A binder for this site has to grip a surface made mostly of loops, where acidic side chains and exposed backbone lie beside a short, largely nonpolar stretch. Polar groups give up water on binding and need partners in return, while nonpolar groups need a close fit. The target is immunity protein 50 of a polymorphic toxin system, possibly a single domain of it. Every structure and binding effect described here is a computational prediction rather than a measurement.

Target sequence: MAYTALVKRLDPQIEEEVIIEIEGIEFTGFAFICPYKIEVGKSYPVSIGFTILNELMIREIQGEKKEIERIGLGYEYYIRGLLHEDKIDAGLVFTDEDEYFFDYPELMDKYIEIKVDRISIEFLRTTTD

Starting binder: QEDEDEDAWFYRRQNRRMRRFIRALEAIAEEGYTDEELEDLIELIRDVIDNDSDEDALYNAQQQFHAFMRQYRRRQRRQRRRQ

Backbone model:
Amino acid sequence: MAYTALVKRLDPQIEEEVIIEIEGIEFTGFAFICPYKIEVGKSYPVSIGFTILNELMIREIQGEKKEIERIGLGYEYYIRGLLHEDKIDAGLVFTDEDEYFFDYPELMDKYIEIKVDRISIEFLRTTTD
Amino acid sequence: QEDEDEDAWFYRRQNRRMRRFIRALEAIAEEGYTDEELEDLIELIRDVIDNDSDEDALYNAQQQFHAFMRQYRRRQRRQRRRQ
């Protein structure tokens, strides 16, 4: 799933930290793949996922909530939305590349909440046709 | 001058990232996980650091590191489940 992301901020110290805006939604993420120079104020093709470094916290929720909620001032987020296959639709679609969701077939096609340690961003290679 | 400063800054940031990849892989090796794939990946990333690598080489190194880490994290999850 590819999005166009506007780069809003780059951290001078933490190489992977980026603040991006996709479809009017701004968040802080980690650019775990970024093979080219990016600049504040420019837009790039990305895919988004998440990283879990600690205990997985995932549960079914009440209601049809699609939310991306930052936890404090760090990198942690609650992501709430519809779980389907390897994706969660939280208004933006995050891909579970680490295959956590496959271990929770009972949550498939339900609205869930997952706590992630980082939103992961891949800056996709630009190709010219 | 500005473009040269930004390019140097970009390469410095990429090299710091690549060195962190190596440290992470070396820490995995110190835990006793040994695999030809792990050693090959360390060498690939060292080659990227030692050369002013183009976008293709950077992408390949980052993708291979991430693919390895996905498999490693999945294996770690399975080991914890068995206990």
């Amino acid at each position: 799933m590819a999005y166009t992301a506007l780069v809003k901020r780059l951290d001078p110290q933490i190489e992977e930290e980026v603040i991006i805006e996709i479809e009017g939604i701004e968040f802080t993420g980690f650019a775990f793949i970024c093979p080219y120079k990016i600049e504040v104020g420019k837009s790039y093709p990305v895919s988004i996922g998440f990283t879990i470094l600690n205990e997985l916290m995932i549960r079914e929720i009440q209601g049809e909530k699609k939310e991306i909620e930052r936890i404090g001032l760090g990198y942690e987020y609650y992501i709430r939305g519809l779980l389907h296959e390897d994706k969660i639709d939280a208004g933006l679609v995050f891909t579970d590349e680490d295959e956590y969701f496959f271990d929770y077939p009972e949550l498939m096609d339900k609205y869930i909440e997952i706590k992630v340690d980082r939103i992961s961003i891949e800056f996709l290679r630009t190709t010219t046709d | 001058q500005e473009d040269e400063d930004e390019d140097a800054w970009f390469y410095r940031r990429q090299n710091r990232r690549m060195r962190r990849f190596i440290r992470a892989l070396e820490a995995i090796a110190e835990e006793g996980y040994t695999d030809e794939e792990l050693e090959d990946l360390i060498e690939l990333i060292r080659d990227v650091i030692d050369n002013d690598s183009d976008e293709d080489a950077l992408y390949n190194a980052q993708q291979q590191f991430h693919a390895f880490m996905r498999q490693y994290r999945r294996r770690q999850r399975r080991q914890r489940r068995r206990q």

The binder is an 83-residue helical miniprotein that meets the target with helices 1 and 3. Helix 1 faces the target loop from D11 to E16 and the stretch from A31 to K37. Helix 3 crosses that same stretch and continues toward target E97 through D103. Each variant carries one or more swaps in the binder and is compared with the reference, the best design so far, which at first is the starting binder.

W9N+R17K+Q62D is predicted to bind far worse, and no reliable pose emerges. In the reference, binder W9 only grazes target P12, but R17 lies against target E16 and hydrogen-bonds to the backbone of A31 and F32, while Q62 bonds to the backbone of target C34. Lysine lacks arginine's broad array of donors, and aspartate has no side-chain donor. Either could matter, but the swaps cannot be separated.

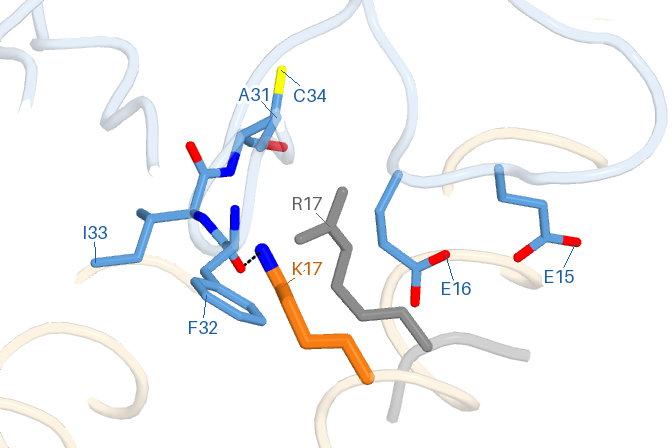
R17K near target E15, E16 and A31 to C34, with the old side chain in gray, the new one in orange and target residues in blue. The close-ups each come from a single predicted structure, whose polar contacts are dashed; the discussion ignores those that don't recur across predictions.

R13Q reduces predicted binding. Binder R13 in helix 1 hydrogen-bonds to the backbone of target D11, P12 and E15, whereas glutamine only brushes E15. The salt bridge from binder D7 to target K37 also goes. A shorter, neutral side chain apparently cannot serve this acidic loop as arginine does.

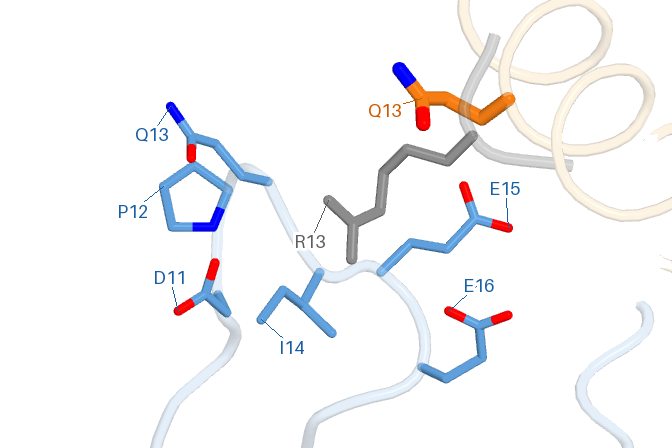
R13Q beside the target loop from D11 to E16.

With H66W, the binder is predicted to bind worse. Histidine in helix 3 rests on target F32, and tryptophan adds contact with I33 and a hydrogen bond to the F32 backbone. Elsewhere, binder E55 loses its salt bridge to target R125, and binder R16 no longer lies against target E15. The bulky ring may gain its local contacts by disturbing the wider fit.

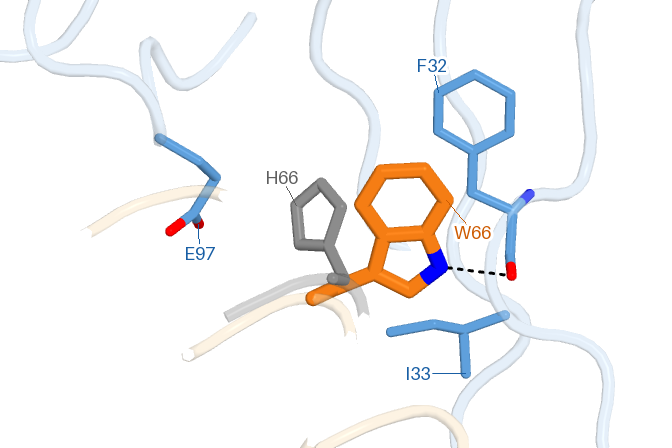
H66W with target F32, I33 and E97.

Predicted binding is greatly reduced by R70P, which leaves no dependable pose. Binder R70 lies across target E97 and D98 and forms a salt bridge with E97. Proline removes that charge and, lacking a backbone NH, probably disrupts helix 3 as well.

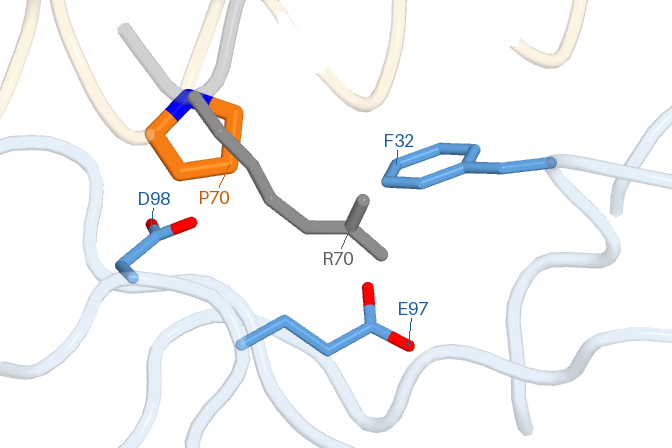
R70P with target F32, E97 and D98.

Q62R is predicted to bind far worse, and the binder cannot be placed with confidence. Binder Q62 sits against target I33 and hydrogen-bonds to the C34 backbone. Arginine can also donate hydrogen bonds, but it is longer and charged. The likely inference is that this spot needs a compact, neutral amide, which would also fit the earlier variant containing Q62D.

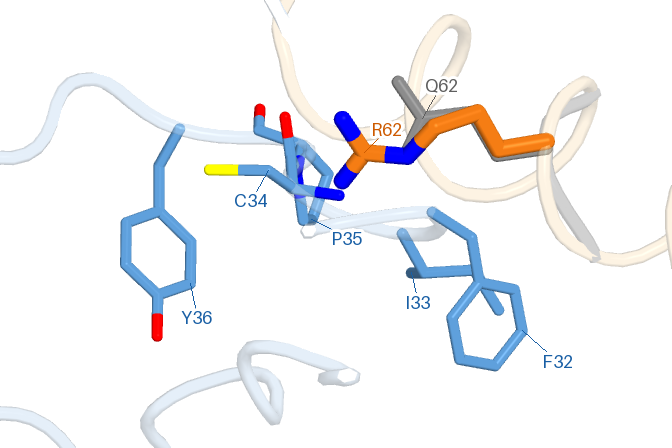
Q62R, laid onto the earlier design's pose, with target F32 to Y36.

For R77P, predicted binding is sharply reduced and the pose is unresolved. Binder R77 hydrogen-bonds to the backbone of target D98 and leans on Y100. Proline cannot supply that bond and may bend or fray this end of helix 3, so the cost could come from both side chain and backbone.

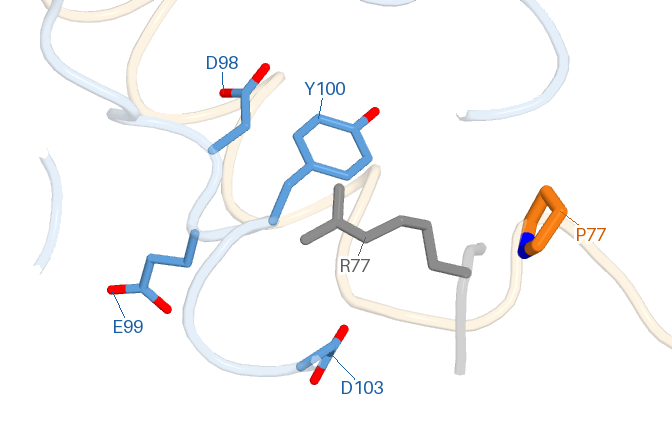
R77P, laid onto the earlier design's pose, with target D98, E99, Y100 and D103.

R17V+H66E+R77I is predicted to bind much worse. Binder V17 still touches target E16 but gives up the bonds to the A31 and F32 backbone. Binder I77 trades the bond to target D98 for nonpolar contact with I52 and L56, keeping Y100, and binder E66 lies on target F32 and I33. Binder L58 also loses target P35. The new contacts do not appear to repay the lost hydrogen bonds and a negative charge on a nonpolar patch, though no swap is isolated.

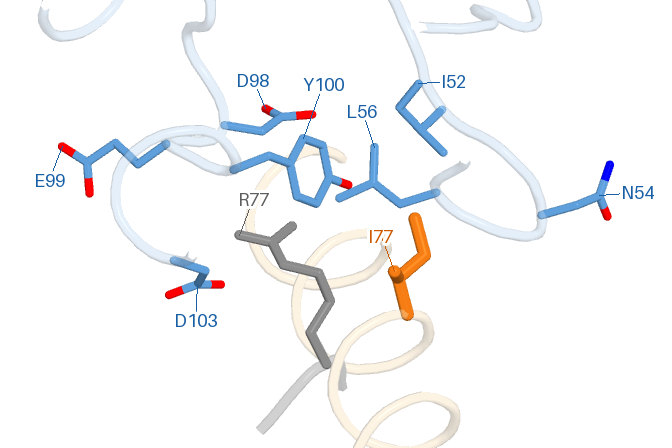
R77I with target I52, N54, L56, D98 to Y100 and D103.

Under E6Q+R13K+R74E, predicted binding is heavily reduced, and the pose shifts. Binder Q6 loses the faint contact with target K37, K13 leaves the D11 loop and merely skims target T51, and E74 gives up the salt bridge to target E99. Binder Q14 and R20 also lose their links to target C34 and E15, respectively. Charge reversal beside an acidic loop is a plausible cause, as is the loss of R13.

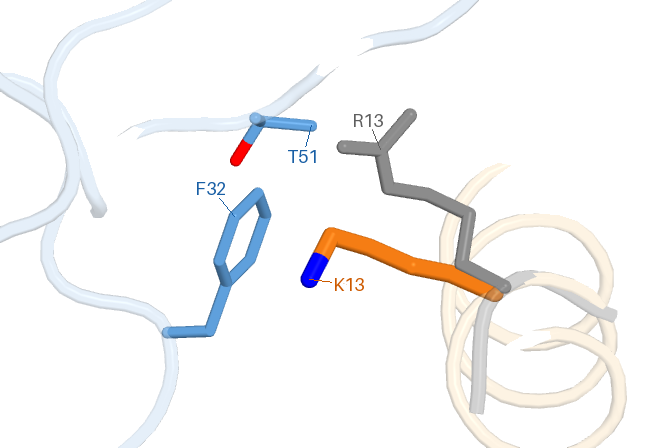
R13K with target F32 and T51, the old binder laid onto the new pose.

E55A+L58I+Q63Y is predicted to bind worse. Binder E55 covers target P35 and Y36 and pairs with R125, while alanine hardly reaches P35 or R125. Binder I58 keeps leucine's contact with target P35, and Y63 settles against target I33 more fully than glutamine. The lost E55 salt bridge is a reasonable suspect, but the three swaps share the result.

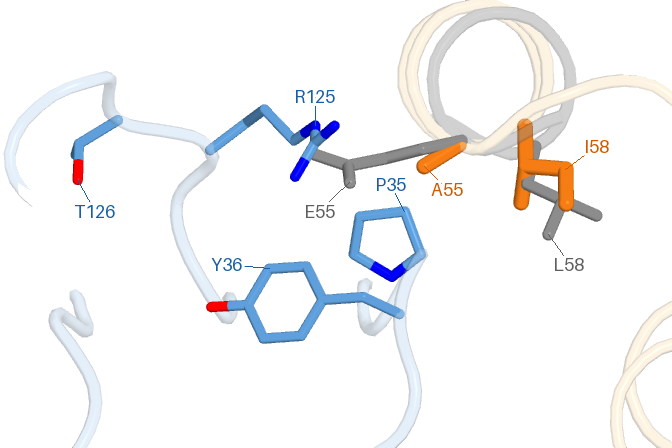
E55A and L58I with target P35, Y36, R125 and T126.

The variant E6Q+Y59K+R73N is predicted to bind far worse and yields no trustworthy pose. In the reference, binder Y59 spreads over target I33, P35 and R125, and binder R73 pairs with target D98. Lysine would replace a broad ring with a positive charge near R125, and asparagine cannot form the salt bridge. Both seem costlier than changing the peripheral binder E6, although this is not tested separately.

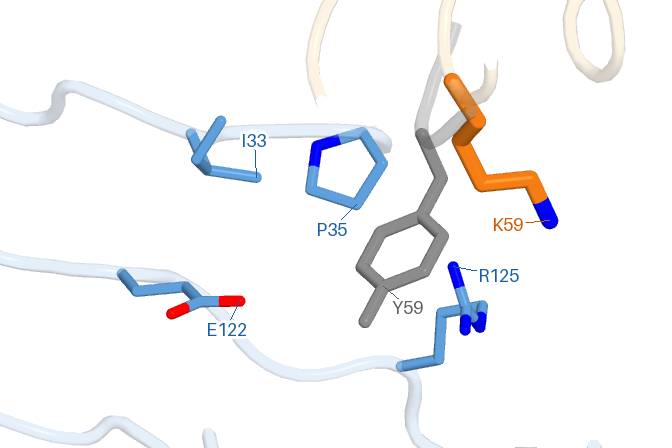
Y59K with target I33, P35, E122 and R125.

R70H leaves predicted binding reduced. Histidine stays against target E97 and D98 and hydrogen-bonds to both, but the salt bridge to E97 is gone. New contacts from binder H66 to target I33 and from binder R74 to target D98 do not make up the difference. In this setting, the lost charge may outweigh the added hydrogen bonds.

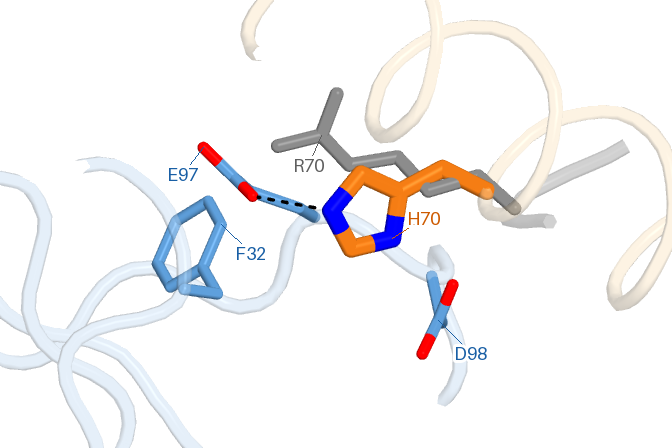
R70H with target F32, E97 and D98.

R77A is predicted to bind worse. Alanine still touches target Y100 but cannot bond to the D98 backbone. Because alanine suits a helix, the result suggests that the arginine side chain itself contributes, and that the larger penalty for proline includes damage to the helix.

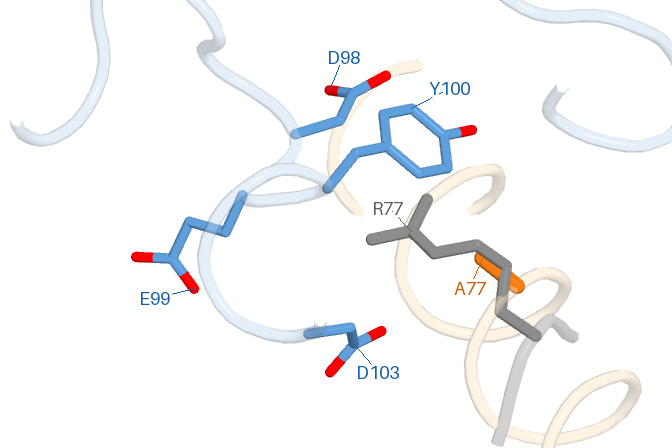
R77A with target D98, E99, Y100 and D103.

H66M is predicted to bind better and becomes the reference. Methionine extends histidine's contact with target F32 onto I33. Binder F21 now meets target F32 too, and binder R17 gains a bond to the backbone of target E15, while binder R13 loses its bond to P12. Tryptophan and glutamate also reach I33, so that contact alone is not the explanation. A flexible, uncharged chain probably fits the patch without the bulk of one or the charge of the other.

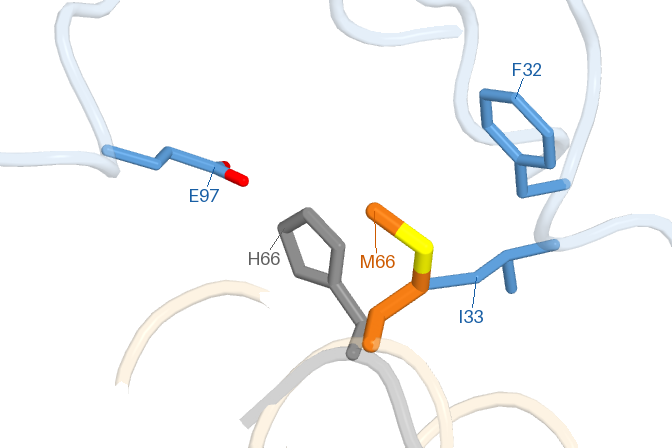
H66M with target F32, I33 and E97.

Added to the M66 reference, E31K+Q63K+R70H improves predicted binding, and all three swaps are carried forward. Binder K63 keeps its contact with target I33 and turns a hydrogen bond to E122 into a salt bridge. Binder H70 exchanges the salt bridge to target E97 for a hydrogen bond to D98, and binder R74 gains a bond to the E97 backbone. Binder position 31 has no lasting target contact before or after, though lysine makes the binder more positive. Since R70H alone is unfavorable in the starting binder, it may be helped by its new surroundings or simply offset by the other swaps.

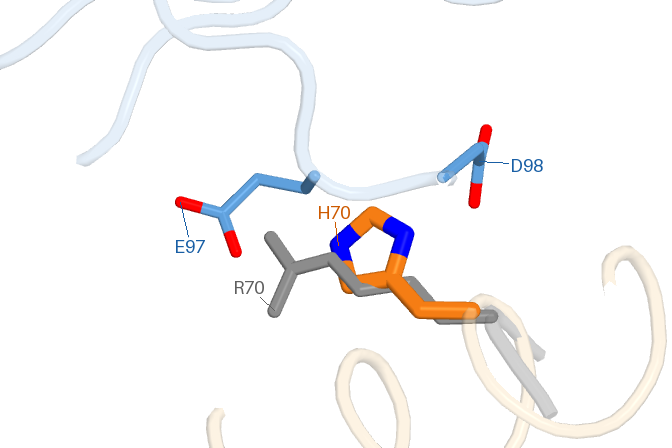
R70H with target E97 and D98.

Q1P leaves predicted binding essentially unchanged, and the reference stays. Neither residue at the binder's N-terminus holds a contact with the target, and proline here lies outside the helix.

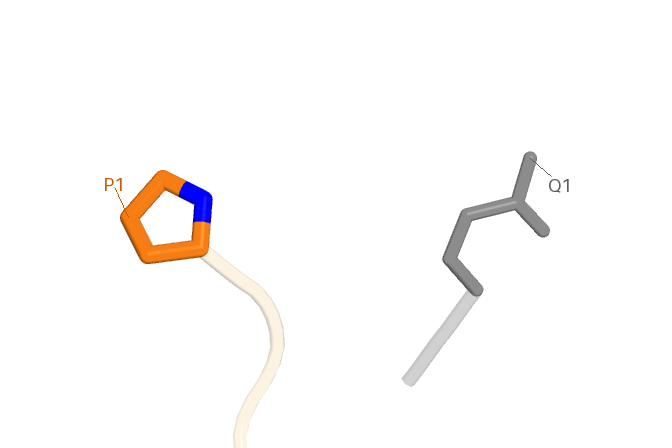
Q1P, the old binder laid onto the new pose, with no target residue close enough to draw.

With E2P+E36P+E43A, predicted binding is about the same, so these swaps are not kept. Binder position 2 begins helix 1, positions 36 and 43 lie in helix 2, and none engages the target before or after. The prolines are probably tolerated because they sit near the starts of helices and away from the interface.

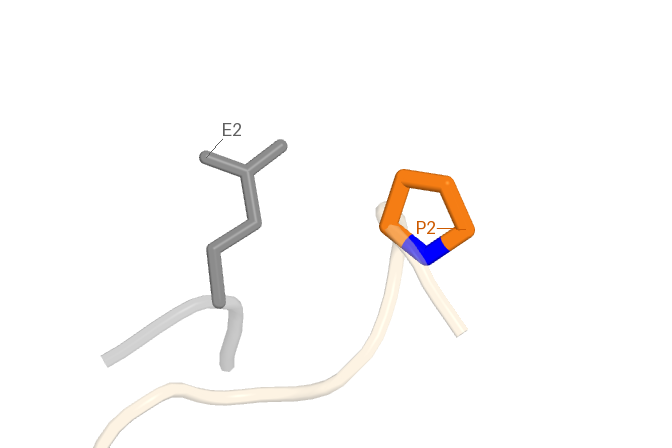
E2P, the old binder laid onto the new pose, with no target residue close enough to draw.

The best design overall is the starting binder with E31K+Q63K+H66M+R70H. It is predicted to bind far better than the start, and its modelled interface is confident.

Final binder: QEDEDEDAWFYRRQNRRMRRFIRALEAIAEKGYTDEELEDLIELIRDVIDNDSDEDALYNAQKQFMAFMHQYRRRQRRQRRRQ

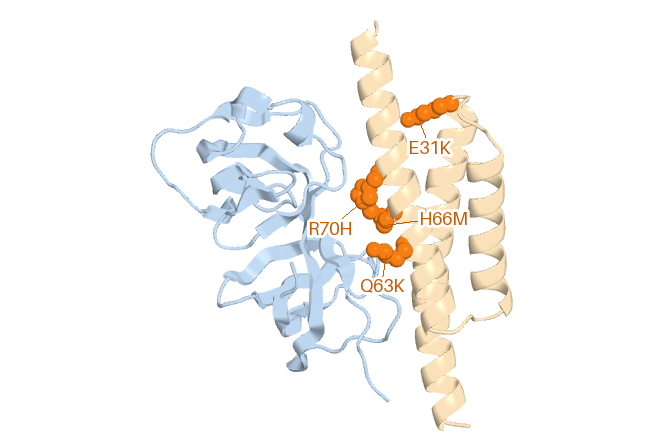
The whole final complex, with the target in pale blue, the binder in pale orange and the side chains that differ from the start as orange spheres.

The predictions favor a closely fitted center flanked by positive side chains. Across target F32 to K37, binder F10, F21, L58, Y59 and M66 supply nonpolar surface, while Q14 and Q62 offer neutral amides to the C34 backbone. Single swaps support methionine over histidine or tryptophan at binder position 66, and glutamine over arginine at 62.

On the acidic flanks, the predictions favor long hydrogen-bond donors that can reach backbone as well as carboxylates. Binder R13, R16, R17 and R20 serve the target loop from D11 to E16, and binder R73, R74, R77 and R81 serve target E97 through D103, with the most direct evidence for R13 and R77. Charges are also matched locally, with binder E55 and D56 against target R125 and binder K63 against target E122. Lysine at 63 and histidine at 70 are favored only as part of the combination tested.

The changes the predictions disfavor are proline within the contacting part of helix 3, shorter replacements for the arginines that bond to target backbone, and bulk or charge at binder positions 62 and 66. Extra contacts alone are a poor guide, since several variants gain them and are still predicted to bind worse.